The target is an adenylyltransferase/cytidyltransferase family protein from Enterobacterales.

Target sequence: MIIGYTSGIFDLFHQGHKNYLLACKELCDFLIVGVDSNYRAKILKGDTRPIDDISTRLKSVSVYCDYAFEKIEQSGVYINKYHPEVFFRSRDNIMNAHKINNKTIYIPYTEGVSTTMLISQRFILN

Starting antibody Fv, with heavy chain (HC) and light chain (LC) each numbered sequentially: VH: QVELVQSGAEVKKPGESLKISCKGSGYTFEDYAHGWVRQAPGKGLEWMGIIYSYDSGARYSPSFQGQVTISADKSISTAYLQWSSLKASDTAMYYCARHLNQFTVGALAYWGQGTLVTVSS VL: DIALTQPASVSGSPGQSITISCTGTSSGNVYMVIASWYQQHPGKAPKLMIYEFSTRPSGVSNRFSGSKSGNTASLTISGLQAEDEADYYCSSPTAGKYTSVFGGGTKLTVL

All structures and binding outcomes here are predictions, with no measurements behind them.

## Mutant 1: HC 104 and LC 34

With the starting Fv as the template, this mutant has tyrosine in place of HC Thr104 and aspartate in place of LC Ile34. Both original residues rest against target Tyr67, and the isoleucine also meets target Tyr82.

Predicted binding is weaker, so the template stays. The mutant cannot be placed reliably on the target. A carboxylate buried among aromatic rings could be costly, but so could the bulky new tyrosine.

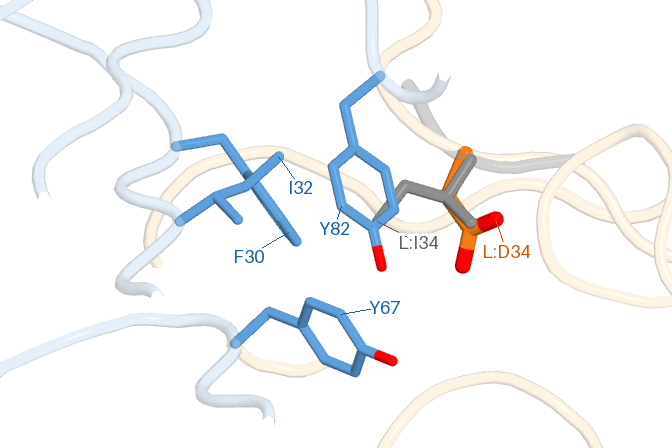
Aspartate (orange) in place of LC Ile34 (gray), overlaid on the template's pose, with target Phe30, Ile32, Tyr67 and Tyr82 (blue). Each close-up shows one of several predicted models, with close polar atoms joined by dashes; the description keeps to bonds found in a majority of the models.

## Mutant 2: LC 96

The change is tyrosine in place of LC Gly96, which only grazes target Asp66.

Computed binding goes up, and this mutant becomes the template. The contacts do not explain why. The tyrosine finds no lasting partner, LC Lys68 leaves target His83, and LC Lys97 loses its hydrogen bond to the backbone of target Ser62.

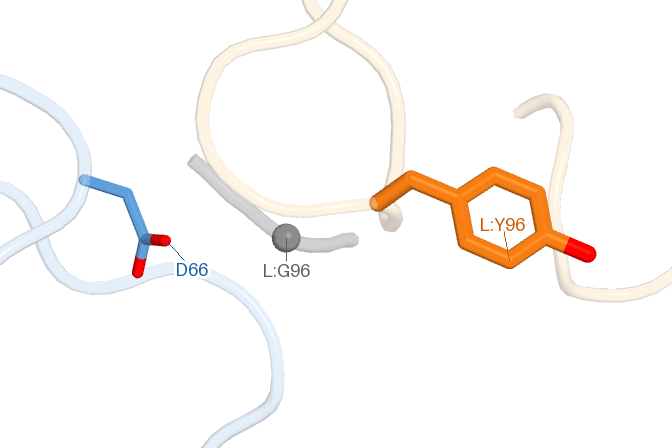
Tyrosine in place of LC Gly96, with target Asp66.

## Mutant 3: LC 53

Tyrosine goes in place of LC Phe53, a CDR-L2 residue that lightly brushes target Lys81 and Tyr82.

Predicted affinity is higher, and the change is kept. The tyrosine lies against target Lys81 and hydrogen-bonds to its backbone. LC Ser54 also gains a hydrogen bond to that lysine, although LC Glu52 loses its salt bridge there. The added hydroxyl probably helps anchor a loosely held ring.

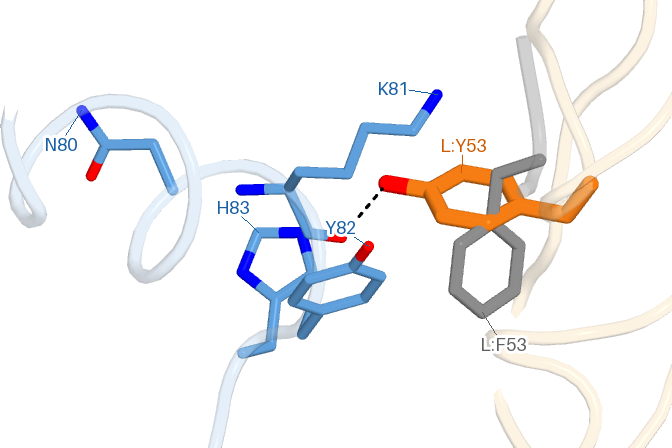
Tyrosine in place of LC Phe53, with target Asn80, Lys81, Tyr82 and His83.

## Mutant 4: LC 96 and 98

CDR-L3 takes asparagine in place of LC Tyr96, which has no stable contact, and arginine in place of LC Tyr98, which hydrogen-bonds to the backbone of target Ser62.

Predicted binding is stronger, and both changes enter the template. The asparagine hydrogen-bonds to target Lys25 and, through its own backbone, to target Asp66, while the arginine hardly reaches target Ser62. The LC Glu52 salt bridge returns. A small polar residue plausibly suits this charged patch, though neither change is tested alone.

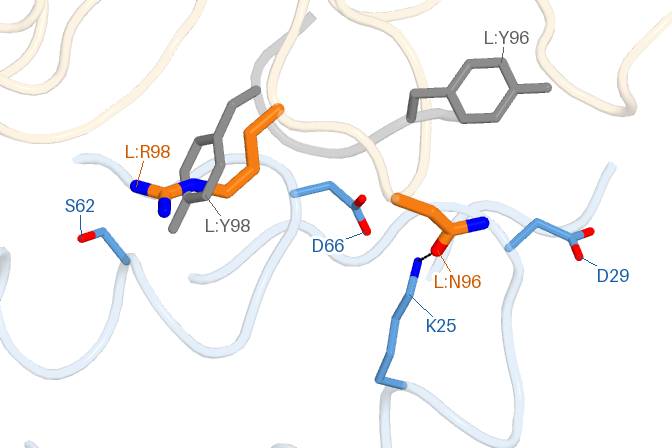
Asparagine in place of LC Tyr96 and arginine in place of LC Tyr98, with the earlier binder overlaid on the mutant's pose beside target Lys25, Asp29, Ser62 and Asp66.

## Mutant 5: LC 52

This mutant has glycine in place of LC Glu52. The CDR-L2 glutamate nestles against target Tyr67, Lys81 and Tyr82, hydrogen-bonding to the tyrosines and forming a salt bridge with the lysine.

Computed binding goes down sharply, and the glutamate stays. No dependable binding arrangement emerges, probably because glycine has no side chain to hold this polar network together.

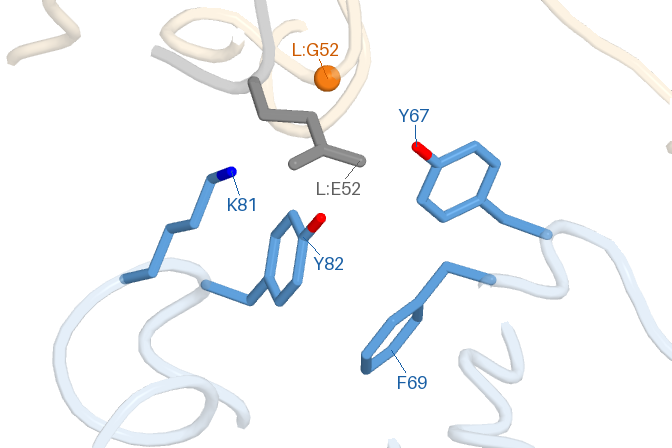
Glycine in place of LC Glu52, with target Tyr67, Phe69, Lys81 and Tyr82.

## Mutant 6: LC 55

In the same loop, tyrosine stands in place of LC Thr55, a hydrogen-bond partner of target Lys81.

Predicted affinity is much lower, so the change is dropped. The ring touches the lysine without bonding to it, while LC Tyr53 parts from target Tyr82 and LC Lys68 from target His83. The larger side chain seems to unsettle its neighbors.

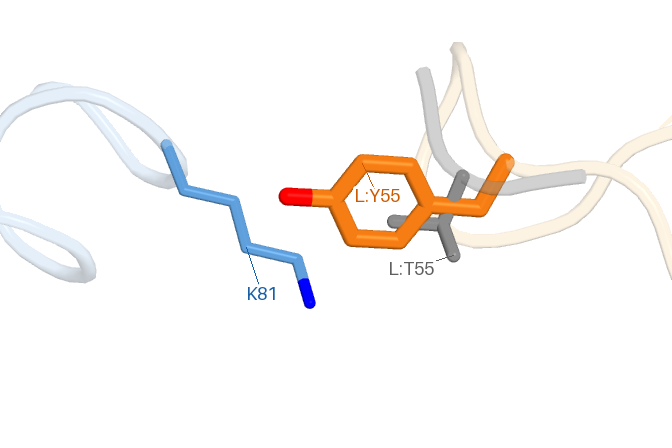
Tyrosine in place of LC Thr55, with target Lys81.

## Mutant 7: HC 54

CDR-H2 receives aspartate in place of HC Tyr54, which leans on target Lys59.

Predicted binding is about the same, and the template keeps its tyrosine. Aspartate still touches the lysine but forms no salt bridge, which may be why the opposite charge brings no gain.

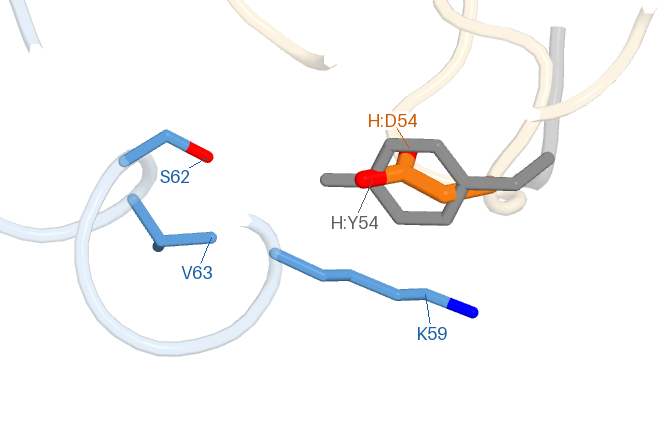
Aspartate in place of HC Tyr54, with target Lys59, Ser62 and Val63.

## Mutant 8: HC 103 and LC 52

The changes are tryptophan in place of HC Phe103 and glutamine in place of LC Glu52. The CDR-H3 phenylalanine covers target Ser55, Leu58 and Lys59, and its backbone hydrogen-bonds to target Ser62. The glutamate links target Tyr67, Lys81 and Tyr82.

The pair makes predicted binding far weaker, and neither is kept. Where the mutant would sit is uncertain. Glutamine lacks the charge for a salt bridge and tryptophan may crowd the target helix, so either or both could be responsible.

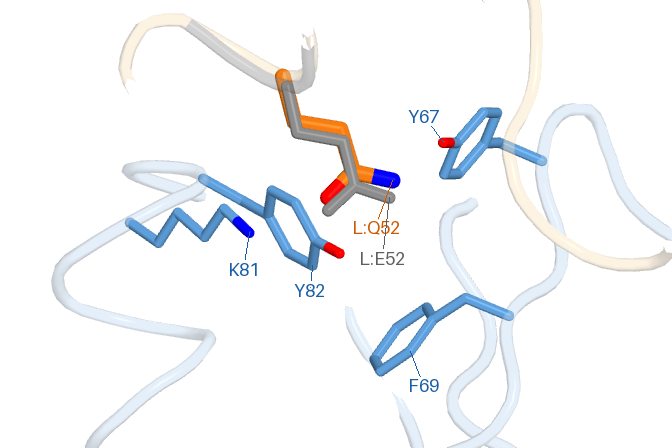
Glutamine in place of LC Glu52, overlaid on the template's pose, with target Tyr67, Phe69, Lys81 and Tyr82.

## Mutant 9: LC 31, 32 and 33

CDR-L1 takes lysine in place of LC Tyr31, isoleucine in place of LC Met32 and proline in place of LC Val33. The tyrosine touches target Met1, the methionine has no regular partner, and the valine meets target Met1, Ile3 and Phe30.

Computed binding goes up, and all three changes join the template. The lysine lies along target Ile3, hydrogen-bonds to the backbone of target His83 and forms a salt bridge with target Glu85. The isoleucine only skims target Ile3, and the proline stays against target Met1 and Phe30.

Elsewhere, hydrogen bonds to the target backbone appear, from HC Asn101 to Ala68 and from LC Lys68 to Lys81 and Tyr82. The new charge pair and a stiffer loop may both help, but their shares cannot be separated.

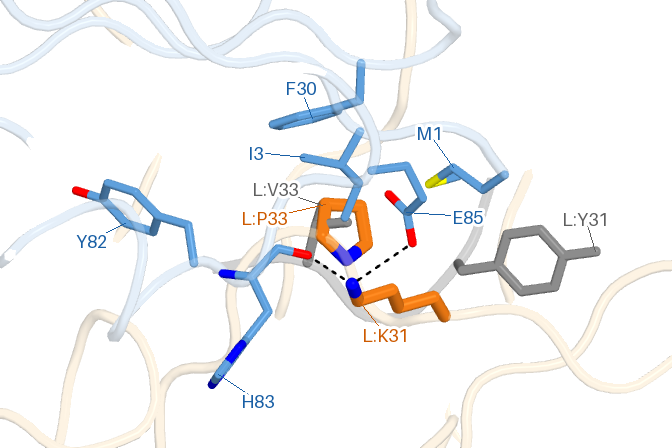
Lysine in place of LC Tyr31 and proline in place of LC Val33, with target Met1, Ile3, Phe30, Tyr82, His83 and Glu85.

## Mutant 10: HC 102

Isoleucine goes in place of HC Gln102, which hydrogen-bonds from CDR-H3 to target Ser55.

Predicted affinity is far lower, leaving the template as it is. Isoleucine makes no lasting contact, and HC Asn101 loses its bond to target Ala68. The glutamine's amide may help position the loop in a way a nonpolar branch cannot.

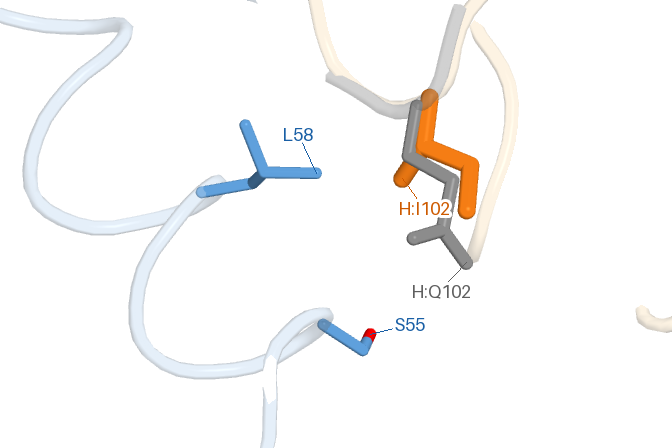
Isoleucine in place of HC Gln102, with target Ser55 and Leu58.

## Mutant 11: HC 54, HC 103 and LC 33

This mutant combines phenylalanine in place of HC Tyr54, tyrosine in place of HC Phe103 and methionine in place of LC Pro33. Both original HC residues touch target Lys59, with HC Phe103 also reaching target Ser55, Leu58 and Ser62. The proline sits against target Met1 and Phe30.

Computed binding goes down steeply, and none of the changes is carried forward. Local contacts largely survive, and HC Tyr103 even hydrogen-bonds to target Ser55 while LC Met33 adds target Ile3. However, LC Lys31 and Lys68 lose their bonds to the backbone of target His83 and Lys81, respectively, and LC Ile34 leaves target Phe30. Removing the proline may loosen CDR-L1, though the HC changes could also contribute.

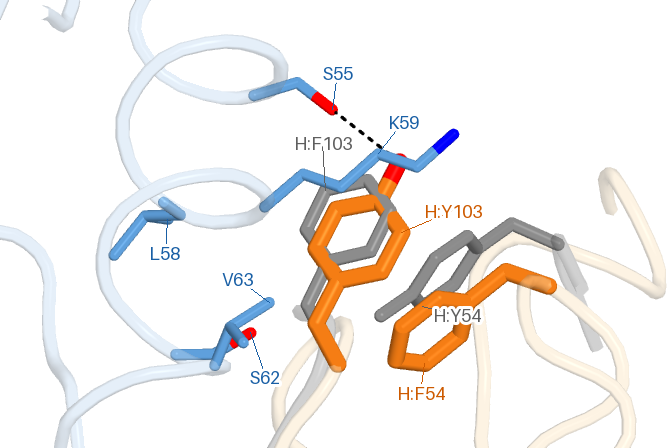
Tyrosine in place of HC Phe103 and phenylalanine in place of HC Tyr54, with target Ser55, Leu58, Lys59, Ser62 and Val63.

## Mutant 12: HC 54 and LC 96

Arginine in place of HC Tyr54 comes with valine in place of LC Asn96. The tyrosine rests on target Lys59, and the asparagine hydrogen-bonds to target Lys25 and Asp66.

Predicted binding is much weaker, so the template stands. The arginine brings a positive charge against target Lys59, and the valine keeps none of the asparagine's bonds. Repulsion and lost hydrogen bonding are both plausible causes.

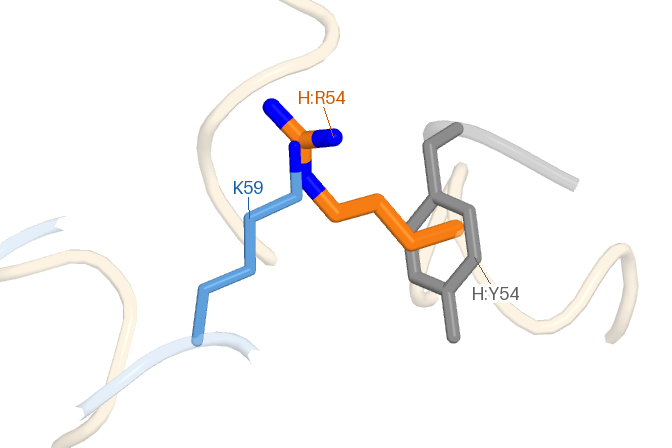
Arginine in place of HC Tyr54, with the earlier binder overlaid on the mutant's pose beside target Lys59.

## Mutant 13: LC 93

The change is aspartate in place of LC Pro93, a CDR-L3 residue lying against target Phe30.

This gives a much lower predicted affinity, and the proline is retained. The modelled complex is too uncertain to assign contacts. Aspartate probably pays for shedding water beside a nonpolar ring, and the loop may miss proline's rigidity.

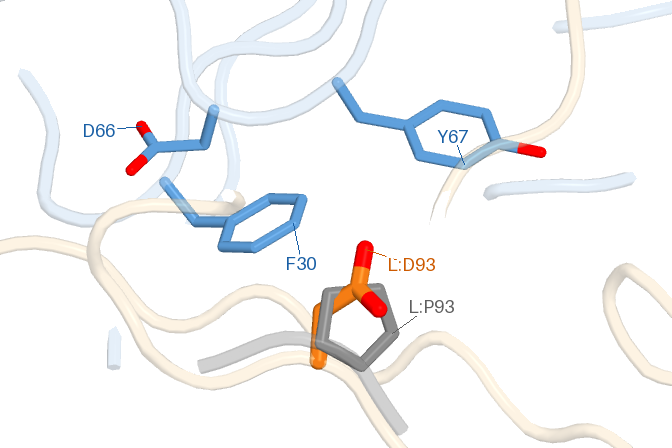
Aspartate in place of LC Pro93, overlaid on the template's pose, with target Phe30, Asp66 and Tyr67.

## Mutant 14: HC 34, HC 104 and LC 53

This mutant has isoleucine in place of HC His34, proline in place of HC Thr104 and valine in place of LC Tyr53. The histidine has no consistent target contact, the threonine hydrogen-bonds to the backbone of target Ala68, and the tyrosine now rests on target Tyr82.

Computed binding goes down a long way, and all three are set aside. The isoleucine finds no partner either, the valine touches target Lys81 and Tyr82, and the proline merely brushes target Ser62. The bonds from HC positions 101 and 104 to target Ala68 vanish, as does that from HC Phe103 to target Ser62. This suggests that proline distorts CDR-H3, although its effect is not isolated.

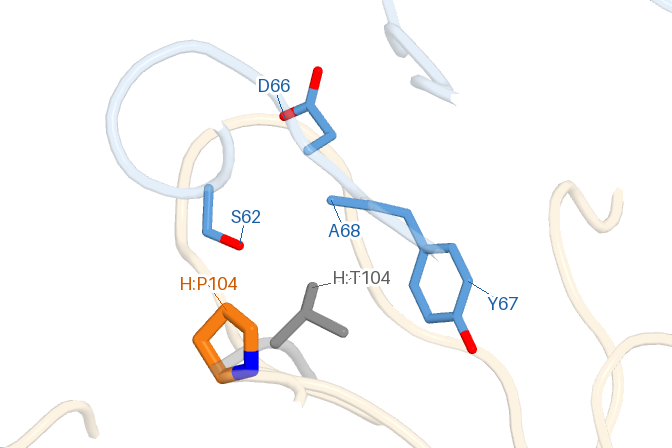
Proline in place of HC Thr104, with target Ser62, Asp66, Tyr67 and Ala68.

## What the predictions favor

Mutant 9 ranks best overall, with far stronger predicted binding than the starting Fv. It differs from the start by LC Lys31, Ile32, Pro33, Tyr53, Asn96 and Arg98.

Its sequence: VH: QVELVQSGAEVKKPGESLKISCKGSGYTFEDYAHGWVRQAPGKGLEWMGIIYSYDSGARYSPSFQGQVTISADKSISTAYLQWSSLKASDTAMYYCARHLNQFTVGALAYWGQGTLVTVSS VL: DIALTQPASVSGSPGQSITISCTGTSSGNVKIPIASWYQQHPGKAPKLMIYEYSTRPSGVSNRFSGSKSGNTASLTISGLQAEDEADYYCSSPTANKRTSVFGGGTKLTVL

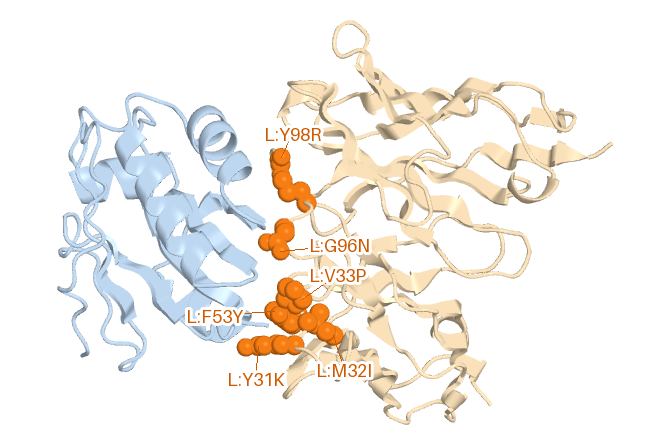
The whole final complex, with the target pale blue, the binder pale orange and the side chains that differ from the start as orange spheres.

The predictions favor nonpolar contacts bordered by well-placed polar groups. LC Pro33, Ile34 and Pro93 supply compact hydrophobic side chains around target Phe30. Target Tyr67, Lys81 and Tyr82 are best met by glutamate at LC 52, supported by tyrosine at LC 53 and a small hydrogen-bonding threonine at LC 55. The best design also pairs LC Lys31 with target Glu85 and LC Asn96 with target Lys25 and Asp66, though each arrives with other changes.

In CDR-H3, the favored arrangement has a polar HC Gln102 at target Ser55, an aromatic HC Phe103 on target Leu58 and Lys59, and HC Asn101 and Thr104 bonding to the backbone of target Ala68. HC 54 accepts either tyrosine or aspartate.

Single changes argue against removing the LC Glu52 side chain, or putting a large ring at LC 55, an acid at LC 93 or a nonpolar residue at HC 102. With less certainty, combined changes warn against an acid at LC 34, a positive charge at HC 54, larger rings at HC 103, and proline or tyrosine at HC 104.